Mutations in a minibinder modelled against HpaR

The starting design is a 69-residue minibinder with two helices, rich in charged side chains, and it has no well-defined position on its target. That target is HpaR, the homoprotocatechuate degradation regulator from Kerstersia, and the sequence used may represent a single domain.

Target sequence: MSIITRPFLTLSLLQAREASMQFFRPSLNRNNLTEQQWRILRTLEQHGDMESHQLADLVCILKPSMTGILNRMERDGLVSKRKAEHDQRRIYVSITENGSNIYQRMTAEVEQNHNRLQQQFGKDKLDQLLALLDELKQVKP

Starting binder sequence: DEEEKEKFIYLVEEYAERIARFLIKAIKAKKAGDKYLARRNLKHAKRVLRRLKKFIKEFEEEQREKEKQ

Backbone model:
């Protein structure tokens, strides 16, 4: 086995994620949202109501962590929860009008942050990176 | 000005695509017997339509203000 001199992919992705988040974190902080909460609002706004476990998978949040996050968001009036009509063990999550208004207010800030990242990194490079990330997400063990 | 109009058309198309997706989800939910989810998806489609109407109205007002200046 050779000496490992190449970067570890998962660490590189984590470091790149943290670097890119520096462009967005101030906007999140001003709106009193964590990144996880914003991912939830964005997903519900774009896709509508969905079951909580499906939502957790889509936003990359561990299912045990999701319960507490959703409870806080419901307390803050950002989402609402209801039990499924045919299975009381399943929970559906809906964005509220307040949550949707907060999401809409943030879209302009997020777009500005994206544009700054794009200017610093390069539009063509960002487009290529996003395409490769989409391909990587489809790779199976 | 022409670039601004092109961006407007692009955004209107994005709104229309979201409306269509919610309508399709409502149809699928109804076919699956989930009347509540069907109504929720229709509500989301109506919400997006309201925002599209507001976006168009704001763009038209901006164009009128530019013509006065």
């Amino acid at each position: 086995m050779s000496i490992i001199t190449r970067p570890f992919l998962t660490l590189s992705l984590l470091q790149a994620r943290e670097a890119s988040m520096q462009f967005f974190r101030p906007s999140l902080n001003r709106n009193n949202l964590t990144e996880q909460q914003w991912r939830i609002l964005r997903t519900l706004e774009q896709h509508g109501d969905m079951e909580s476990h499906q939502l957790a998978d889509l936003v990359c949040i561990l299912k045990p962590s999701m319960t507490g996050i959703l409870n806080r968001m419901e307390r803050d009036g950002l989402v609402s929860k209801r039990k499924a009509e045919h299975d009381q063990r399943r929970i559906y999550v809906s964005i509220t009008e307040n949550g949707s208004n907060i999401y809409q207010r943030m879209t302009a800030e997020v777009e500005q942050n994206h544009n700054r990242l794009q200017q610093q990194f390069g539009k063509d490079k960002l487009d290529q990176l996003l395409a490769l990330l989409d391909e990587l997400k489809q790779v199976k063990p | 000005d022409e670039e601004e109009k092109e961006k407007f058309i692009y955004l209107v198309e994005e709104y229309a695509e979201r409306i269509a997706r919610f309508l399709i989800k409502a149809i699928k939910a109804k076919k699956a017997g989930d009347k509540y989810l069907a109504r929720r998806n229709l509500k989301h489609a109506k919400r997006v339509l309201r925002r599209l109407k507001k976006f168009i109205k704001e763009f038209e007002e901006e164009q009128r203000e530019k013509e006065k200046q």

All structures and binding effects here are predictions from modelled interfaces, not measurements. Each step introduces mutations into the parent, the best design up to that point, and is compared with it. Mutations always refer to the binder.

Step 1, K25R+R47M+R50Q, lowers predicted affinity. It exchanges one basic residue for another on the first helix and removes two positive charges from the second. Neither parent nor variant docks reliably, so no contact can explain the decline, and the mutations are dropped.

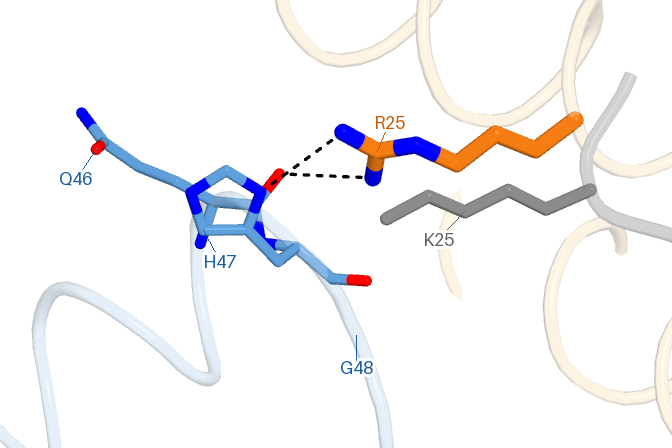
K25R near target Gln46, His47 and Gly48, with the old side chain in gray, the new one in orange and target residues in blue, as in all close-ups. Each close-up shows one of several predicted models, with close polar atoms joined by dashes; a bond that most other predictions lack is treated as absent in the text.

Step 2 makes N41V, and predicted affinity is again lower. A small polar amide on the second helix becomes a branched hydrophobic group. The binder's placement remains uncertain, leaving the result unexplained, and the starting design is still the parent.

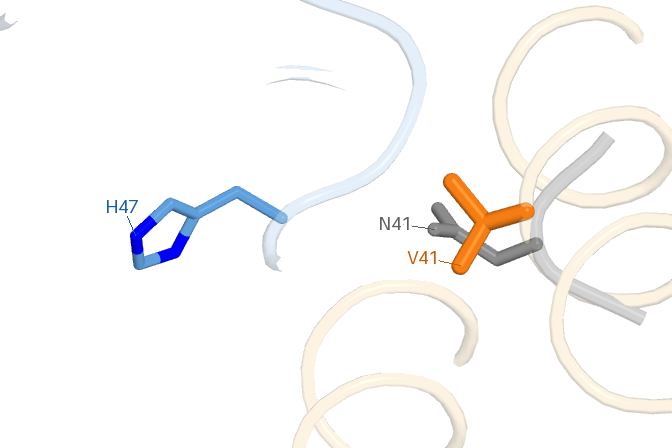
N41V with target His47.

With R18T+F22L+R51H in step 3, predicted affinity is higher, and the binder now takes a defined position. On its first helix, Thr18 rests against target Gln46, while Leu22 grazes target Glu45, His47 and Gly48. On its second, His51 lies against target Gln104. All three side chains are smaller than those they replace, which may let the helices approach the surface, although their contributions cannot be separated. This variant becomes the parent.

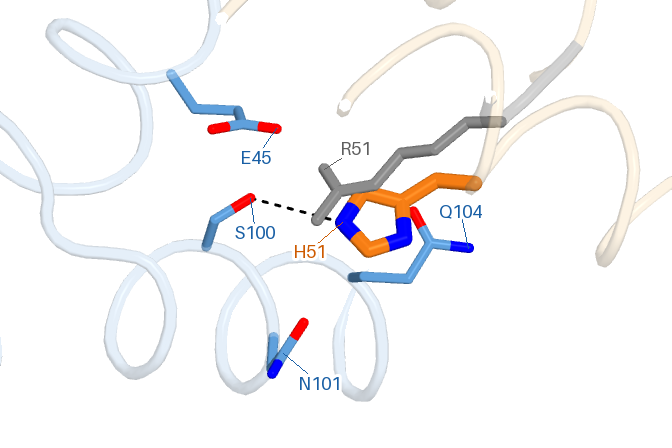
R51H with target Glu45, Ser100, Asn101 and Gln104.

Step 4 tests Y15L+V48F, for which predicted affinity is far lower. In the parent, binder Tyr15 lies against target Gln104 and hydrogen bonds to it, and binder Val48 just reaches target Glu45. The variant no longer docks reliably. Leucine cannot supply that side-chain hydrogen bond, and phenylalanine may be too bulky at position 48, so either could be responsible. Both are discarded.

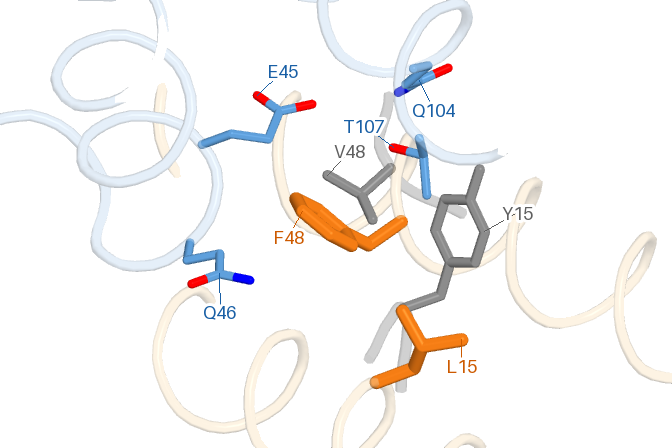
Y15L+V48F with target Glu45, Gln46, Gln104 and Thr107.

E3N+N41F, in step 5, raises predicted affinity. Binder Asn41 only brushed the target loop at Gly48 and Asp49, whereas Phe41 packs against both. A glycine leaves the backbone exposed, plausibly offering a good surface for a flat ring. Binder Asn3 gives up the hydrogen bond that Glu3 made to target Gln119 and retains only a faint contact. Elsewhere, binder Lys7 settles against target Asn115, and binder Leu22 against target His47. The ring is an appealing explanation, but it is not tested alone, and the pair is carried forward.

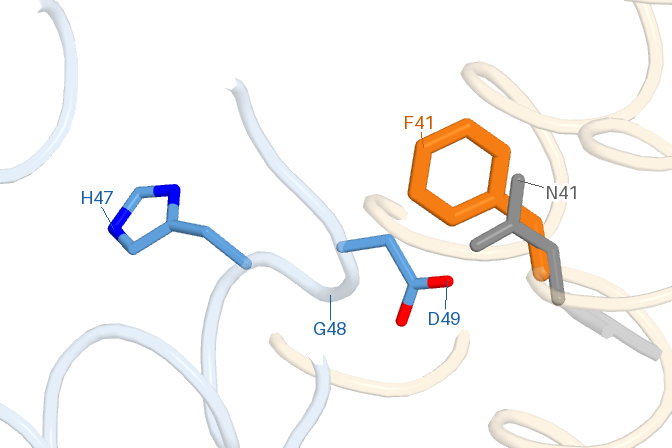
N41F with target His47, Gly48 and Asp49.

Step 6 introduces K7I, and predicted affinity is higher. Lys7, on the binder's first helix, lay against target Asn115, while Ile7 packs on target Glu111 and Gln112. Binder Asn3 also gains a hydrogen bond to target Asn115, and binder Leu11 meets target Ala108. A compact hydrophobic group probably fits the carbon portions of these polar side chains better than a flexible, charged lysine does. This gain belongs to a single mutation, which joins the parent.

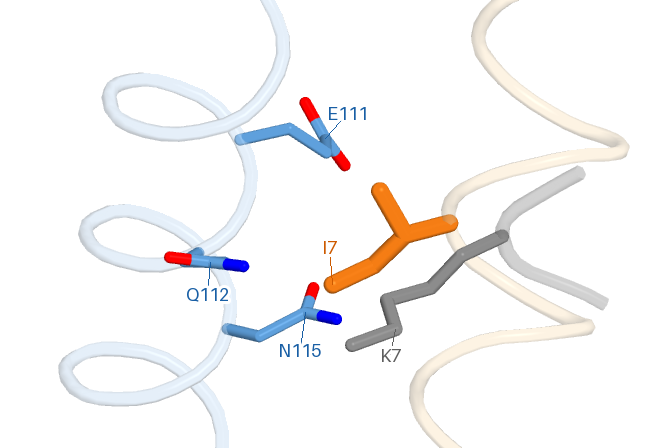
K7I with target Glu111, Gln112 and Asn115.

In step 7, Y10F+L22A gives lower predicted affinity. Binder Phe10 lies on target Glu111 just as Tyr10 did, but Ala22 loses the contact that Leu22 made with target His47. The second helix is affected too. Binder His44 loses a hydrogen bond to target Glu45, and binder Arg47 loses its salt bridge to Glu45 and its hydrogen bond to target Ser100. They instead meet target Gly48 and the backbone of target Ile95, respectively. Shortening residue 22 seems the likelier cause, and the parent stands.

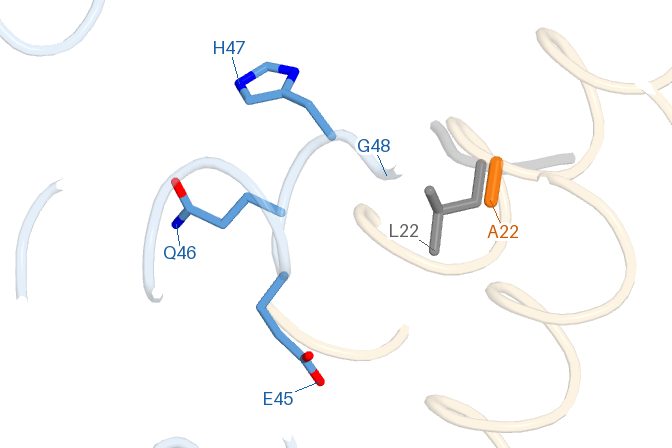
L22A with target Glu45, Gln46, His47 and Gly48.

Step 8 combines E6S+Y10V+K43H and leaves predicted affinity essentially unchanged. Binder positions 6 and 43 have no lasting contact with the target before or after mutation, and Val10 takes over the packing of Tyr10 on target Glu111. With no clear gain, the variant is set aside.

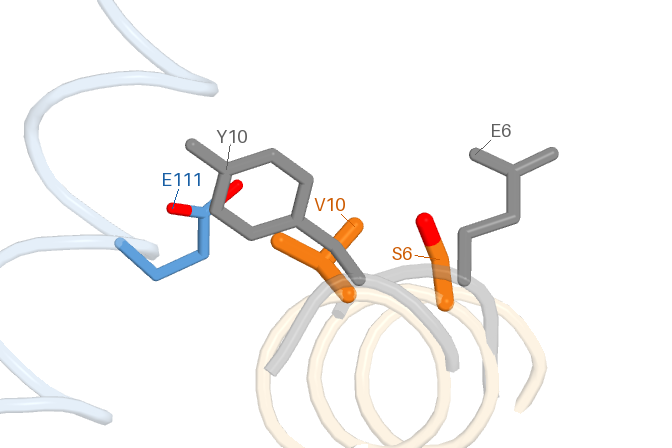
Y10V+E6S with target Glu111.

Y10V alone, in step 9, also gives about the same predicted affinity as the parent. Valine again reaches target Glu111, suggesting that this contact needs neither an aromatic ring nor a hydroxyl. The result also implies that the other two mutations of step 8 have little net effect. The parent keeps Tyr10.

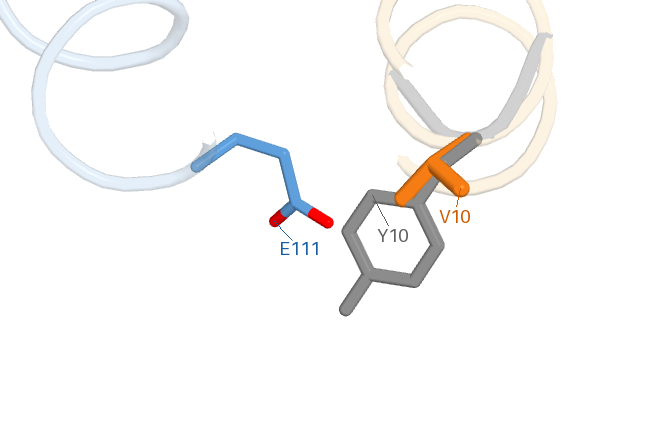
Y10V with target Glu111.

For Y10H+L37R in step 10, predicted affinity is lower. Binder His10 keeps the packing on target Glu111 and adds a hydrogen bond to it. Arg37, on the second helix, lies on target Tyr92 as Leu37 did, and forms a salt bridge and a backbone hydrogen bond with target Asp49. However, it also brings a positive charge close to target Arg82, and binder Arg40 and Phe41 lose their packing on Asp49. Binder Glu14 loses its hydrogen bond to target Gln46 and sits near the like-charged target Glu111. The new polar contacts apparently fail to repay the repulsion and lost packing, and neither mutation is kept.

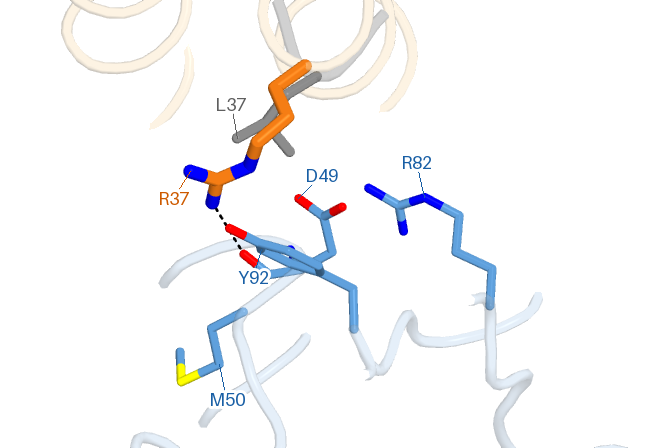
L37R with target Asp49, Met50, Arg82 and Tyr92.

Step 11, K66Q, makes no appreciable difference to predicted affinity. The residue lies near the binder's C-terminus, where neither lysine nor glutamine holds a contact with the target, so its charge seems to matter little. The parent is unchanged.

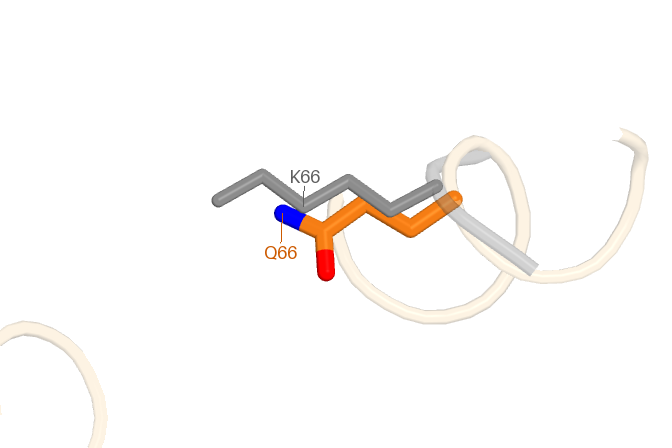
K66Q, with no target residue close enough to be drawn.

Step 12 brings N3E+H44R, and predicted affinity falls sharply. Binder Glu3 preserves the hydrogen bond that Asn3 made to target Asn115. Binder His44 packed on target Glu45 and hydrogen bonded to both its backbone and its side chain. Arg44 trades this for a salt bridge to Glu45 and reaches on to target Ile95 and Ser100. Meanwhile, binder Arg47 loses its links to Glu45 and Ser100, and binder Phe41 comes away from target Asp49. The long arginine seems to take over its neighbor's partners while sacrificing the close fit of histidine, though a cost from N3E cannot be excluded. The pair is dropped.

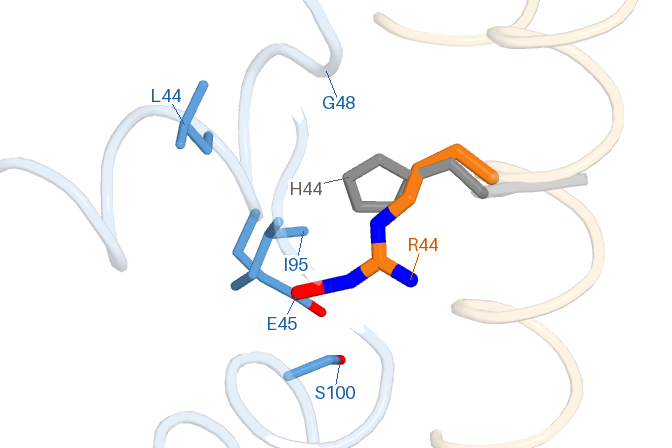
H44R with target Leu44, Glu45, Gly48, Ile95 and Ser100.

In step 13, E14L+L22A+F41L lowers predicted affinity. Binder Glu14 formed a salt bridge with target Arg42 and a hydrogen bond with target Gln46, but Leu14 merely skims Gln46 and target Tyr103. Binder Leu41 keeps the contact of Phe41 with target Gly48 but not with Asp49, and Ala22 again falls short of target His47. Binder His44 and Arg47 change partners as they did in step 7, which points to the shared L22A as the source of that rearrangement. Any of the three mutations could contribute to the decline, and none is retained.

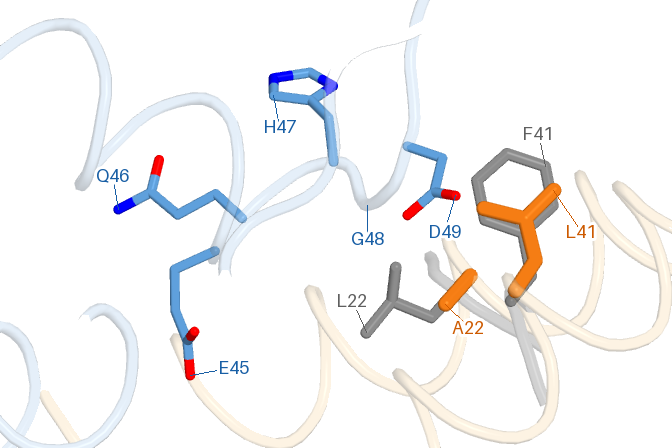
F41L+L22A with target Glu45, Gln46, His47, Gly48 and Asp49.

Step 14 tests Y10F alone, and predicted affinity holds level. The binder's ring packs on target Glu111 with or without its hydroxyl. Because the parent is the same as in step 7, the earlier loss can now be attributed mainly to L22A, supporting a role for leucine against target His47. Tyr10 stays.

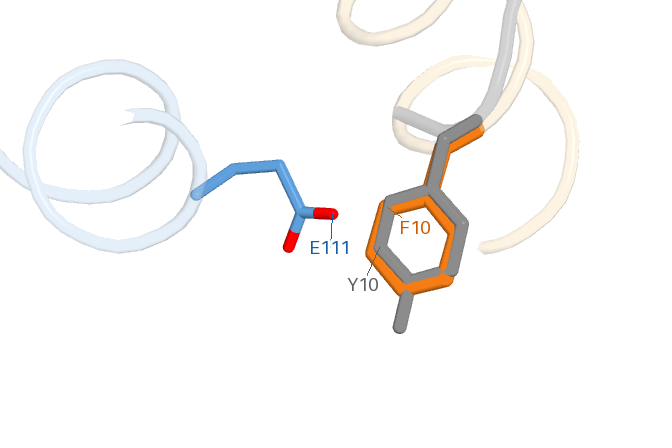
Y10F with target Glu111.

With K5R+Y15K in step 15, predicted affinity is higher. Binder position 5 makes no persistent target contact as either residue. Binder Lys15 keeps the hydrogen bond that Tyr15 made to target Gln104, though not the ring's packing. Binder His51 gains packing on target Asn101, while binder Glu14 loses its salt bridge to target Arg42. A slender hydrogen-bond donor may let the helices settle better around Gln104, which would also fit the poor result with leucine in step 4. Still, the contacts do not fully explain the gain, and neither mutation is isolated. Both enter the parent.

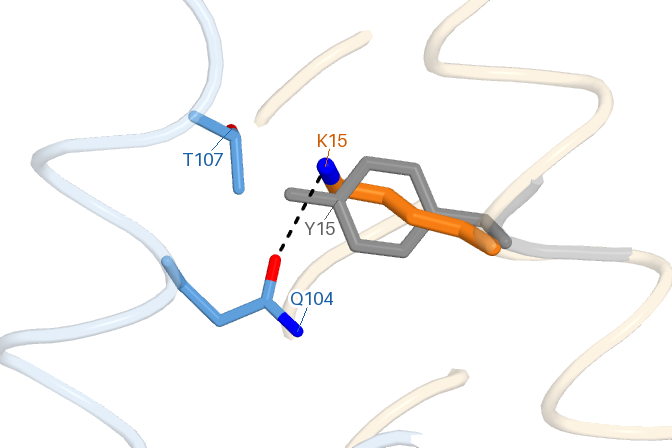
Y15K with target Gln104 and Thr107.

L11I+F41V, in step 16, results in lower predicted affinity. Binder Ile11 packs on target Thr107 and Ala108 as Leu11 did, but Val41 loses the hold of Phe41 on target Gly48 and Asp49. Binder His51 gives up its packing on target Asn101 and exchanges a hydrogen bond to target Ser100 for packing. New hydrogen bonds, from binder Tyr10 to target Arg42 and from binder Lys25 to the Asp49 backbone, do not appear to compensate. Valine is probably too short to cover the loop, although L11I may contribute. The parent is retained.

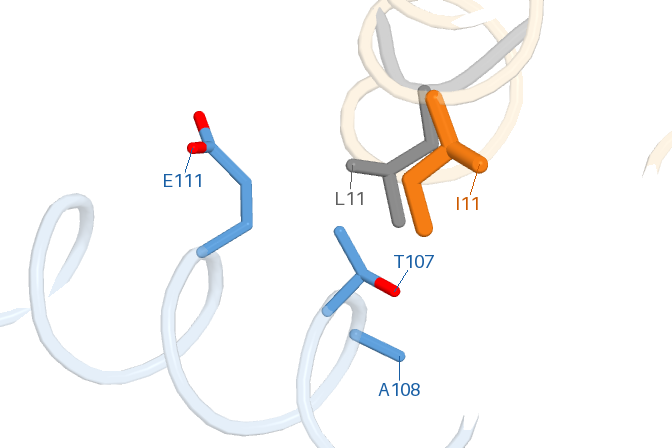
L11I with target Thr107, Ala108 and Glu111.

Step 17 makes K25F+H44F+R47Y, and predicted affinity is much lower. In the parent, binder Lys25 hydrogen bonds to the backbone of target His47, binder His44 bonds to target Glu45, and binder Arg47 forms a salt bridge with target Glu97 and a hydrogen bond with target Ser100. With bulky, uncharged rings at all three positions, the binder has no dependable placement. The loss of polar partners is a plausible cause, but no single mutation can be blamed, and the variant is discarded.

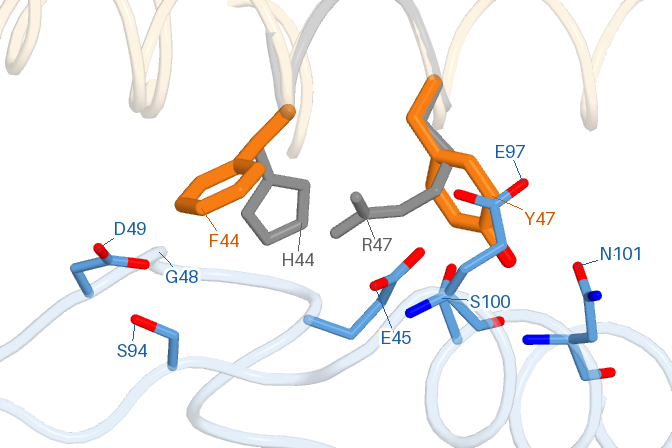
H44F+R47Y, with the variant overlaid on the parent's pose, beside target Glu45, Gly48, Asp49, Ser94, Glu97, Ser100 and Asn101.

The best design overall comes from step 15 and carries E3N+K5R+K7I+Y15K+R18T+F22L+N41F+R51H. Its predicted affinity is far higher than that of the starting design, and its interface is modelled with confidence.

Final binder sequence: DENEREIFIYLVEEKAETIARLLIKAIKAKKAGDKYLARRFLKHAKRVLRHLKKFIKEFEEEQREKEKQ

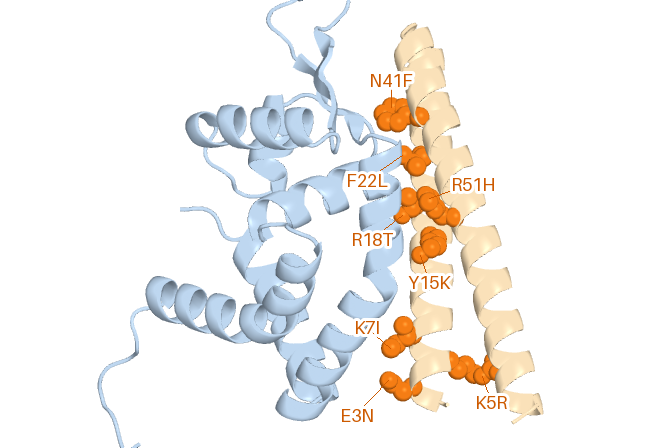
The final complex, with the target in pale blue, the binder in pale orange and side chains that differ from the start as orange spheres.

Against this largely polar surface, the predictions favor hydrophobic packing interspersed with well-placed hydrogen bonds. Along the target helix from Gln104 to Asn115, they favor a compact hydrophobic residue at binder position 7, the most directly supported gain. Beside it, binder Leu11 covers target Thr107 and Ala108, while polar side chains at binder positions 3 and 15 bond to target Asn115 and Gln104. Binder position 10 accepts tyrosine, phenylalanine or valine.

Around target Glu45 to Asp49, the favored designs have leucine at binder position 22 against His47, a broad ring at 41 over Gly48 and Asp49, and histidine at 44 on Glu45. Binder Glu14 and Thr18 meet target Gln46, and binder Arg21 and Lys25 bond to the neighboring backbone. The second helix also supplies Leu37 against target Tyr92, Arg40 and Arg47 opposite target Asp49 and Glu97, and His51 beside target Ser100, Asn101 and Gln104. Several of these binder residues were never varied, so their roles rest on modelled contacts alone.

The predictions argue against shrinking binder residue 22. Less firmly, because the mutations came in groups, they also disfavor shrinking residue 41, adding bulk at 44 or 48, replacing hydrogen-bonding side chains with hydrophobic ones, and placing more positive charge near target Arg82. A new salt bridge is not expected to help when it displaces contacts that already fit.